# Recognition of a bacterial DUF4286 protein by a nanobody

An exposed leucine on a helix gave this site its character, offering a hydrophobic knob around which a binder could close. The target was a bacterial DUF4286 domain-containing protein, and the binder was a nanobody (VHH) of 118 residues. All structures were predicted, and the effect of each mutation was inferred from the modelled interface rather than measured.

Target sequence: MIGGVVLYVVSCAFTDPAVAEAWVAWLRDGHLAEVCAAGARDAQVFRIDGDALRYDVHYRFGSRAAFERYLAEAAPRLRAEGLRRFPTALGLTYTRWVGEPVARVP

Starting nanobody: QVQLVESGGGLVQAGGSLRLSCAASGSVSSIVSMGWYRQAPGKERELVAAIIPILDFIYYADSVKGRFTISRDNAKNTVYLQMNSLKPEDTAVYYCAAKLAGARSRYWGQGTQVTVSS

Predicted structure:
């Protein structure tokens, strides 16, 4: 029984390729691990195909409860640190969504 | 408004060096990053190197790592691209670019031709 897995997606679009490279490096070099220490099972960063310079970070949480704790206890600090390090004036635009699995094929 | 003026291009033999300069004027206090792009005939313009002072970050394309060095002179609002060990594949028009805070697009210089002969 696969109960309660939550996919949390943070999507970021960039107007400057150099800023995107810095952002990915920052994620790889520490931030992804911090989110995992705060309850995510894993994190993966995708460069989204197309002309727009956009990346998705996919975090999986083992339960809704784990995700809710992350949102309440860690997310405000981690988001604030991200915004301080990468001010939106550098051309970043964030969107976020959350989903649950409804089907899979082993 | 920002104006960017490139200089330093030219013809050089493979293995040689060139130093490009890009001087920025106008609303320079709003510049958040500066860098160099290049466009070879029949190819898309590509980012070569960039400097983002607020992030203490320098980017290099893989094709130029170890050969090109970007630097900045804050007092002159000027960035430089030192290009060493030049190859025929580096032949292109090199463009300086600047990104201003909050802007959707970047400002471009007129470009300077770099030609590397074998």
């Amino acid at each position: 029984m696969i109960g309660g897995v939550v996919l949390y997606v943070v999507s970021c679009a960039f107007t400057d390729p150099a800023v995107a490279e810095a952002w990915v490096a920052w994620l790889r070099d520490g931030h992804l691990a911090e989110v995992c220490a705060a309850g995510a099972r894993d994190a993966q960063v995708f460069r989204i195909d197309g002309d727009a310079l956009r990346y998705d970070v996919h975090y999986r949480f083992g339960s809704r409860a784990a995700f809710e704790r992350y949102l309440a206890e860690a997310a405000p600090r981690l988001r604030a640190e991200g915004l301080r390090r990468f001010p939106t004036a550098l051309g970043l635009t964030y969107t976020r969504w959350v989903g649950e699995p409804v089907a899979r094929v082993p | 408004q920002v104006q960017l003026v490139e200089s330093g291009g030219g013809l050089v033999q493979a293995g040689g060096s060139l130093r490009l300069s890009c001087a920025a004027s106008g609303s320079v206090s709003s510049i958040v990053s500066m860098g160099w792009y290049r466009q070879a005939p029949g190819k898309e313009r590509e980012l070569v190197a960039a400097i983002i002072p607020i992030l203490d970050f320098i980017y290099y394309a893989d094709s130029v790592k170890g050969r090109f060095t970007i630097s900045r002179d804050n007092a002159k609002n000027t960035v430089y691209l030192q290009m060493n060990s030049l190859k025929p594949e580096d032949t292109a028009v090199y463009y300086c670019a600047a990104k201003l805070a909050g802007a959707r697009s970047r400002y471009w210089g007129q470009g300077t031709q770099v030609t590397v002969s074998s």

Residues are numbered sequentially along each chain, not by an antibody convention. The leucine, target Leu90, was surrounded by Val32 of the nanobody's CDR1 and by Ile54 and Leu55 of CDR2. Other CDR2 residues and framework Leu47 rested on the target helix that includes Pro17 to Ala22, while CDR1 and CDR3 made hydrogen bonds to Thr15 and Asp16 in the preceding loop. Each mutant was compared with its parent, the best design at that point, and its mutations were kept only if it ranked higher.

## 1. Arg104→Asn

Arg104 in CDR3 only grazed target Thr15. Replacing it with asparagine left predicted affinity about the same, and the parent was retained. Asn104 was equally marginal, which suggested that neither length nor charge mattered much here.

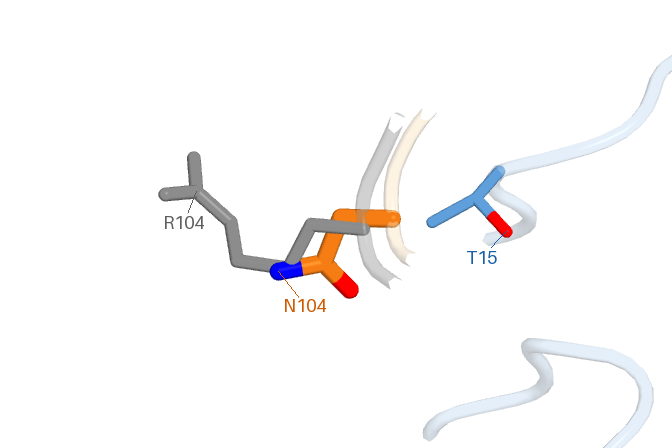
Arg104→Asn beside target Thr15, with the old side chain in gray, the new one in orange and the target in blue. Here and below, any dashes link polar atoms that lie close in one sampled model; some don't hold up in repeat predictions, and the text doesn't count them.

## 2. Phe57→Tyr

The ring of Phe57 in CDR2 lay against Glu21 and Ala22 of the target helix. The tyrosine mutant was predicted to bind far more weakly, and it could not be placed reliably on the target. Tyrosine adds only a hydroxyl, so the ring tip may have lacked room or a partner for a polar group.

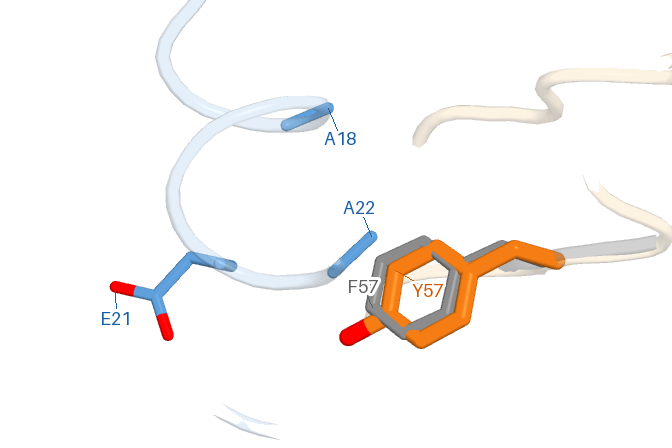
Phe57→Tyr with target Ala18, Glu21 and Ala22.

## 3. Tyr59→Ser

Tyr59, also in CDR2, leaned on target Glu21. With serine in its place, the mutant ranked about level with the parent and was not kept. Ser59 formed a hydrogen bond to Glu21, while binder Leu47 lost contact with target Ala18. The polar gain may have offset the lost packing.

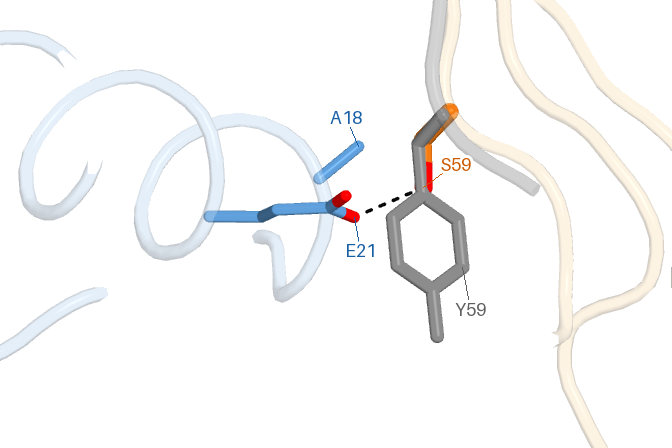
Tyr59→Ser with target Ala18 and Glu21.

## 4. Leu55→Met

Leu55 in CDR2 nestled against target Phe86 and Leu90. Methionine made the modelled interaction much weaker, leaving no dependable binding mode. Hydrophobicity alone was apparently insufficient: a flexible, unbranched chain may have fitted this patch less well than leucine's forked tip.

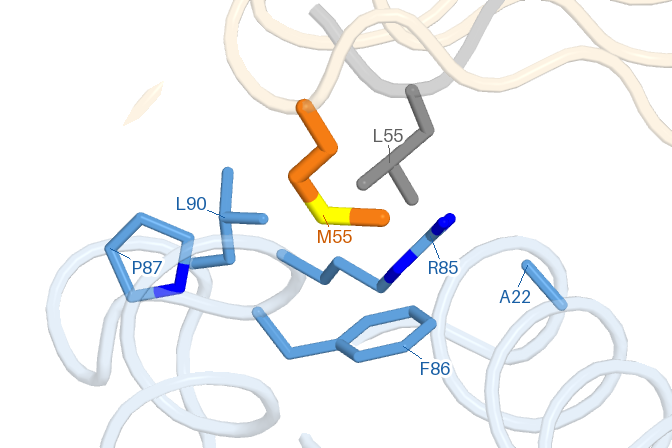
Leu55→Met near target Arg85, Phe86 and Leu90.

## 5. Phe57→Leu

Leucine replaced the binder ring that covered target Glu21 and Ala22. Predicted affinity fell sharply, and the geometry of the complex became uncertain. Leucine is nonpolar too, but it probably could not reproduce the broad, flat face that phenylalanine laid on the helix.

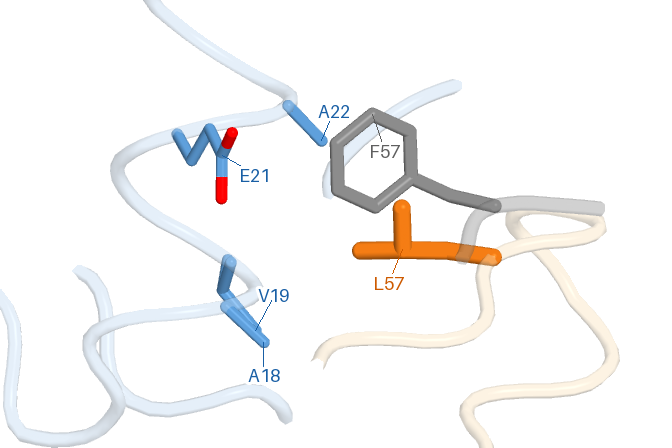
Phe57→Leu with target Ala18, Val19, Glu21 and Ala22.

## 6. Phe57→Glu

The same ring over target Glu21 and Ala22 was exchanged for glutamate. This mutant ranked far lower and yielded no trustworthy contacts. The likely costs were the loss of aromatic packing and the arrival of a negative charge beside Glu21.

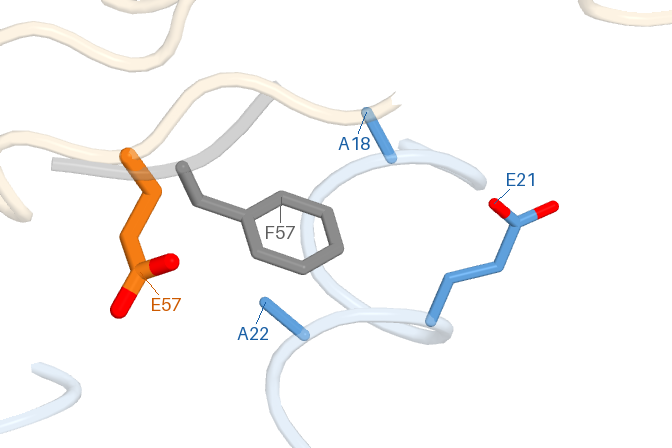
Phe57→Glu with target Ala18, Glu21 and Ala22.

## 7. Leu55→Val

Binder Leu55, in contact with target Phe86 and Leu90, was shortened to valine. The predicted effect was strongly negative, and no well-defined complex emerged. Valine branches close to the backbone and may have fallen short of the patch. Together with the methionine result, this pointed to a need for leucine's particular shape.

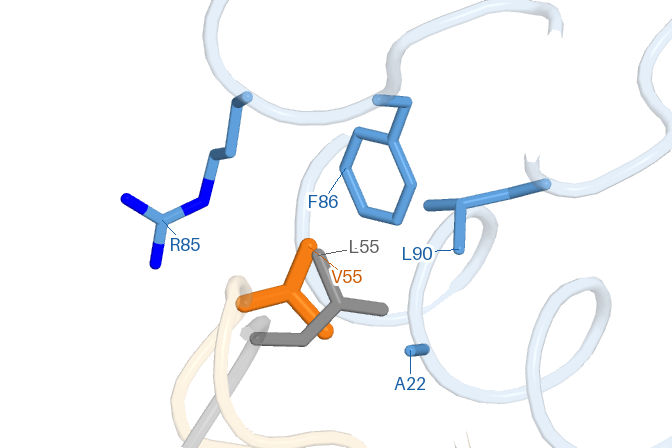
Leu55→Val near target Ala22, Phe86 and Leu90.

## 8. Ile52→Val

Ile52 in CDR2 touched target Ala18 and Val19. Trimmed by one methyl group to valine, the nanobody was predicted to bind more tightly and became the parent. Val52 still touched Ala18 but no longer Val19, and binder Leu47 also parted from Ala18. These losses did not explain the gain, although a smaller residue might have eased crowding against the helix.

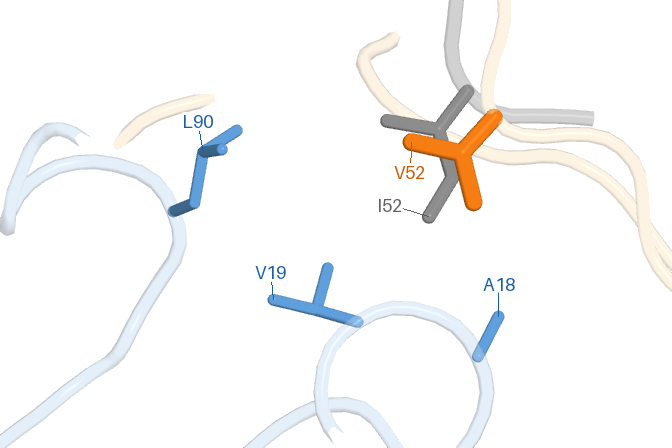
Ile52→Val with target Ala18, Val19 and Leu90.

## 9. Lys99→Arg

In the new parent, Lys99 of CDR3 hydrogen-bonded to target Thr15 and rested against Asp16. Arginine greatly decreased predicted affinity, and the nanobody's placement became unreliable. Since the charge was conserved, the bulk or geometry of the guanidinium group was the more plausible problem.

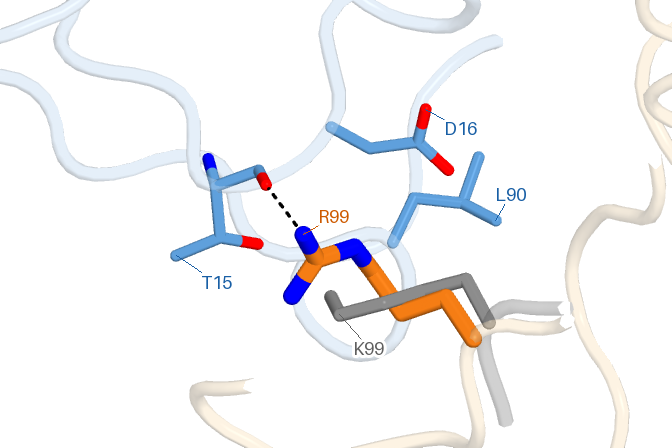
Lys99→Arg with target Thr15, Asp16 and Leu90.

## 10. Gly102→Met

Gly102 in CDR3 shared a backbone-to-backbone hydrogen bond with target Ala89. Methionine had essentially no predicted effect and was not carried forward. The bond survived, and the new residue also packed against Ala89. A main-chain interaction can tolerate a new side chain, but the extra contact brought no evident benefit.

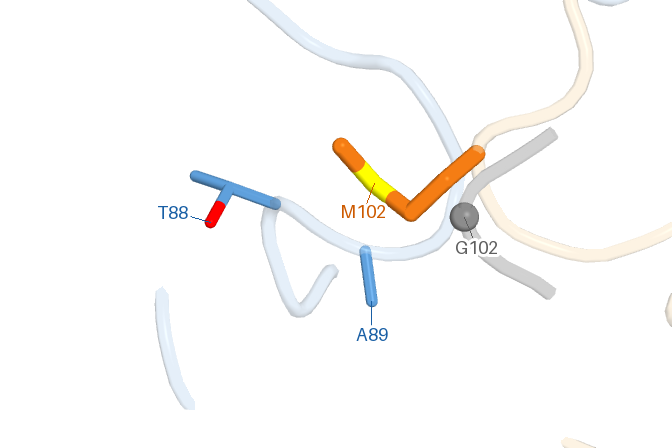
Gly102→Met with target Thr88 and Ala89.

## 11. Ser33→Leu and Tyr59→Leu

Leucines replaced both Ser33 of CDR1, which hydrogen-bonded to target Asp16, and Tyr59, which lay on target Glu21. The double mutant ranked far below the parent, with no credible docked arrangement. Leucine cannot make serine's side-chain hydrogen bond, a plausible cause, but neither mutation was tested alone.

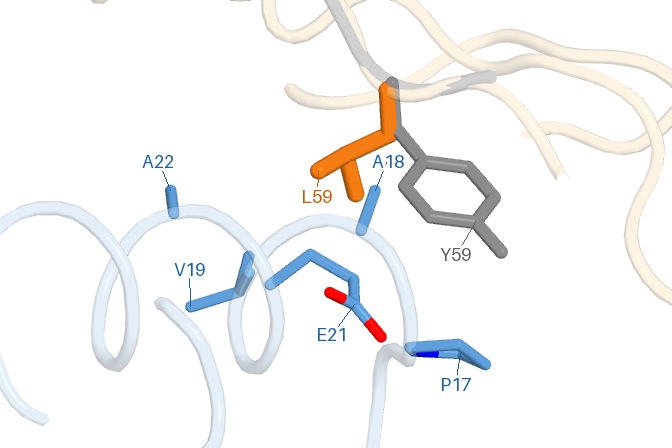
Tyr59→Leu, with the mutant laid onto the parent's pose, near target Pro17, Ala18 and Glu21.

## 12. Phe57→Tyr and Arg106→Tyr

Tyrosine was introduced at Phe57, over target Glu21 and Ala22, and at Arg106 of CDR3, which bonded to the backbone of target Thr15 and touched Pro17. The modelled interaction weakened greatly, and new contacts could not be assigned. Phe57→Tyr had been damaging alone and could account for this, leaving the effect of Tyr106 unknown.

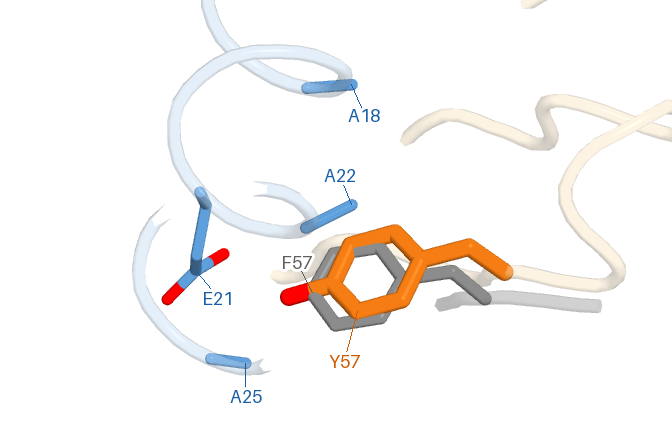
Phe57→Tyr with target Ala18, Glu21, Ala22 and Ala25.

## 13. Phe57→Leu and Ala103→Trp

Leucine at binder position 57, facing target Glu21 and Ala22, was paired with tryptophan at Ala103, a CDR3 residue that merely brushed target Thr15. Predicted binding was far weaker, with no settled orientation. Whatever its own effect, the tryptophan did not rescue the loss of the phenylalanine ring.

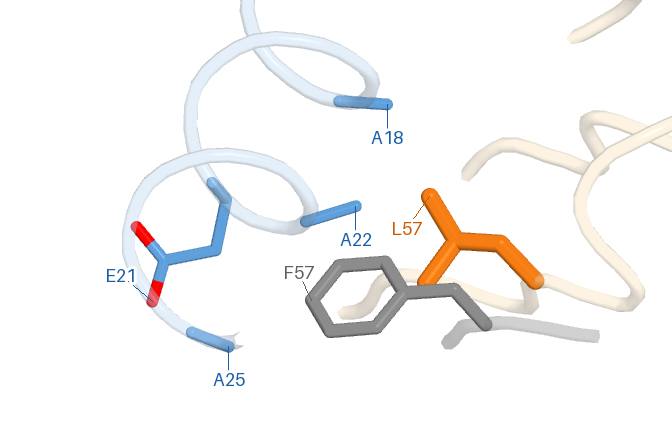
Phe57→Leu with target Ala18, Glu21, Ala22 and Ala25.

## 14. Lys99→His

Histidine replaced the CDR3 lysine that bonded to target Thr15 and lay against Asp16. Predicted affinity increased greatly, and this mutant, carrying Val52 and His99, became the parent. His99 stayed against Asp16, but the lysine's hydrogen bond was gone, as was the one from binder Arg106 to the Thr15 backbone. The contacts therefore offered no clear explanation. A compact ring may simply have suited the space better than the long chain of lysine or arginine.

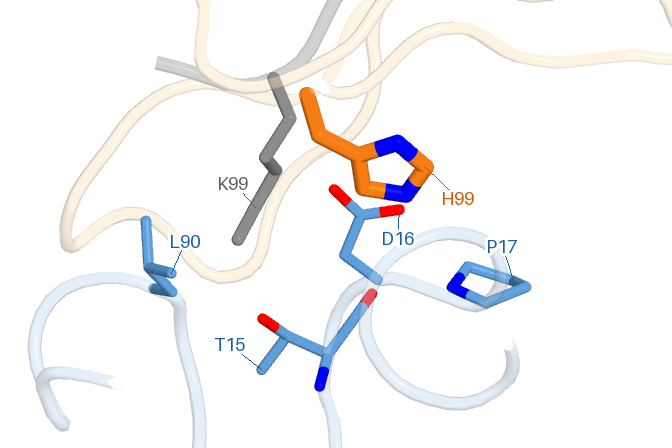
Lys99→His with target Thr15, Asp16, Pro17 and Leu90.

## 15. Arg104→Asn and Arg106→Leu

These CDR3 arginines now made only glancing contact, Arg104 with target Thr15 and Arg106 with Pro17. Changing them to asparagine and leucine strengthened the modelled interaction, and both mutations passed into the parent. Asn104 remained peripheral, whereas Leu106 settled against target Asp16. Framework Tyr37 also reached target Pro17, and binder His99 gained packing with Thr15 and Leu90. Because Arg104→Asn had been neutral in the starting design, a closer fit around Leu106 seemed the likelier cause, though that mutation was not tested alone.

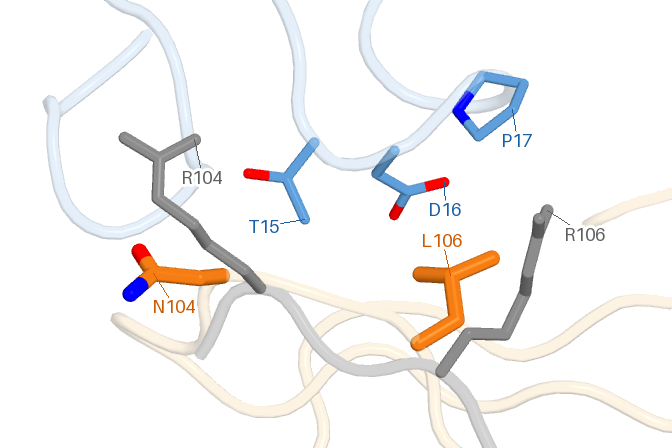
Arg106→Leu and Arg104→Asn with target Thr15, Asp16 and Pro17.

## 16. Leu106→Ile

Binder Leu106, lying against target Asp16, was swapped for its isomer. The mutant was predicted to bind more weakly, so leucine stayed. Ile106 had no consistent contact with the target, and the newly acquired packing of binder Tyr37 and His99 disappeared, although His99 gained a hydrogen bond to the target Thr15 backbone. Moving the branch nearer the main chain probably loosened the local fit.

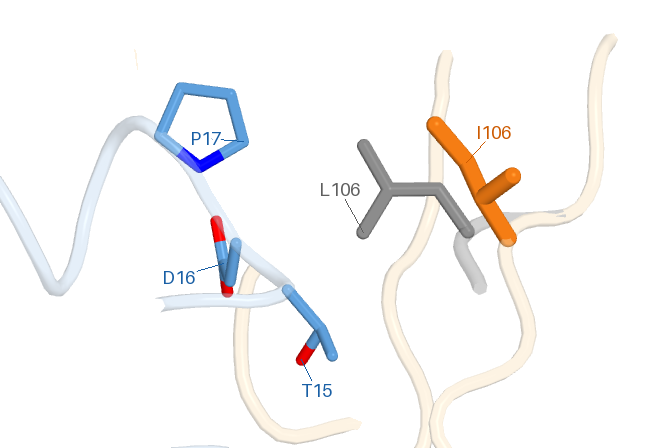
Leu106→Ile with target Thr15, Asp16 and Pro17.

## 17. Leu55→Arg and Gly102→Asn

Arginine replaced Leu55 at target Phe86 and Leu90, and asparagine replaced Gly102, the backbone partner of target Ala89. The pair had a large negative predicted effect and left the binding mode unresolved. Suspicion fell on a charge entering the hydrophobic patch, since position 55 had rejected milder changes, but Asn102 could also have contributed.

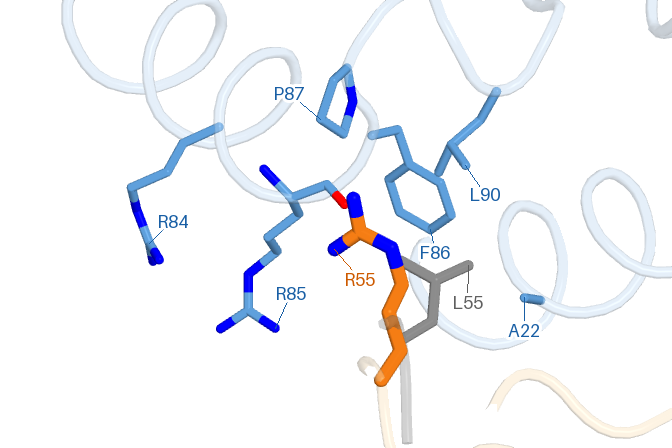
Leu55→Arg, with the mutant laid onto the parent's pose, near target Arg85, Phe86 and Leu90.

## 18. Tyr59→Arg

Binder Tyr59, resting on target Glu21, was changed to positively charged arginine. The mutant ranked far lower. Yet Arg59 kept the packing and formed a salt bridge with Glu21. Elsewhere, binder Val52 reached target Val19 and the Ala103 backbone bonded to target Thr15, while binder Leu47 lost target Pro17. These contacts did not readily explain the drop, though an exposed salt bridge often scarcely repays the cost of removing water from its charges.

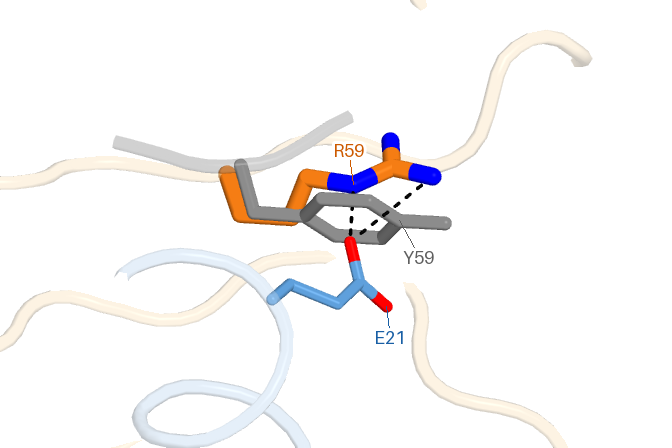
Tyr59→Arg with target Glu21.

## 19. Ile54→Leu and His99→Arg

Ile54 of CDR2 touched target Leu90, while His99 lay against target Thr15, Asp16 and Leu90 and hydrogen-bonded to Asp16. With leucine and arginine in their respective places, predicted affinity decreased steeply and no reliable complex was obtained. Arginine had already fared badly at position 99 and may have been sufficient cause, so Leu54 could not be judged.

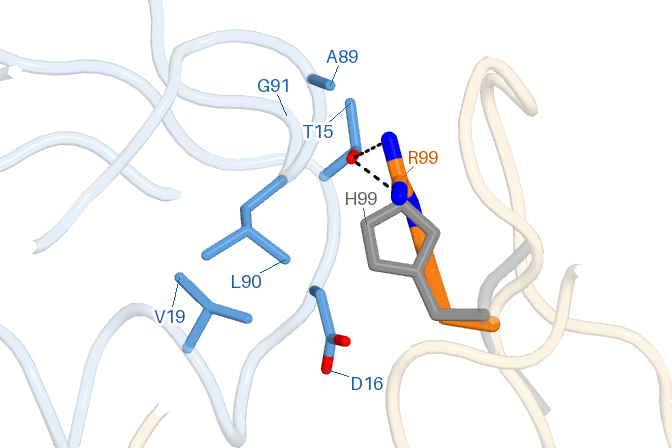
His99→Arg near target Thr15, Asp16 and Leu90.

## The resulting nanobody and the preferences of the site

The best design was mutant 15, which combined Ile52→Val, Lys99→His, Arg104→Asn and Arg106→Leu. It ranked far above the starting nanobody, and its interface was predicted with confidence.

Final nanobody: QVQLVESGGGLVQAGGSLRLSCAASGSVSSIVSMGWYRQAPGKERELVAAIVPILDFIYYADSVKGRFTISRDNAKNTVYLQMNSLKPEDTAVYYCAAHLAGANSLYWGQGTQVTVSS

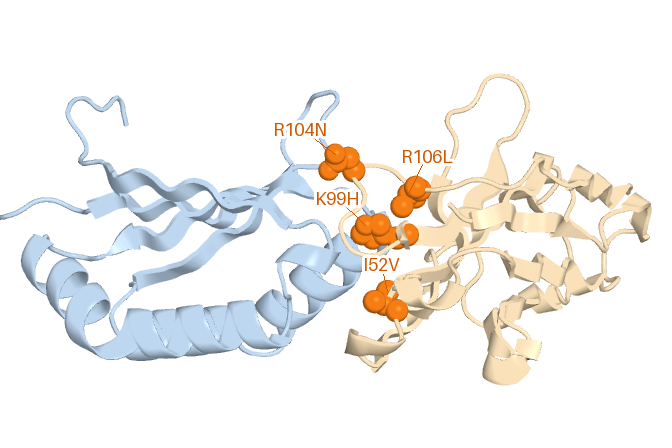
The whole final complex, with the target in pale blue, the nanobody in pale orange and the side chains that differ from the start as orange spheres.

On the target's helices, the predictions favored closely matched nonpolar shapes. Binder Val32, Ile54 and Leu55 enclosed target Leu90, with Leu55 also meeting Phe86, and binder Phe57 covered Glu21 and Ala22. Every substitute tried at positions 55 and 57 was strongly disfavored, even conservative ones. Valine was preferred to isoleucine at position 52 beside target Ala18, and framework Tyr37 and Leu47 supported Pro17.

At the target's Thr15–Asp16 loop, the predictions favored a compact histidine at binder position 99 and leucine over isoleucine at 106, with Ser33 keeping its hydrogen bond to Asp16. There was more latitude at position 102, which bonded through its backbone, and at peripheral position 104, while position 59 accepted tyrosine or serine. Besides changes to Leu55 and Phe57, the chief thing to avoid was arginine at 59 or 99. Although both positions faced acidic target residues, the predictions appeared to reward fit more than opposite charge.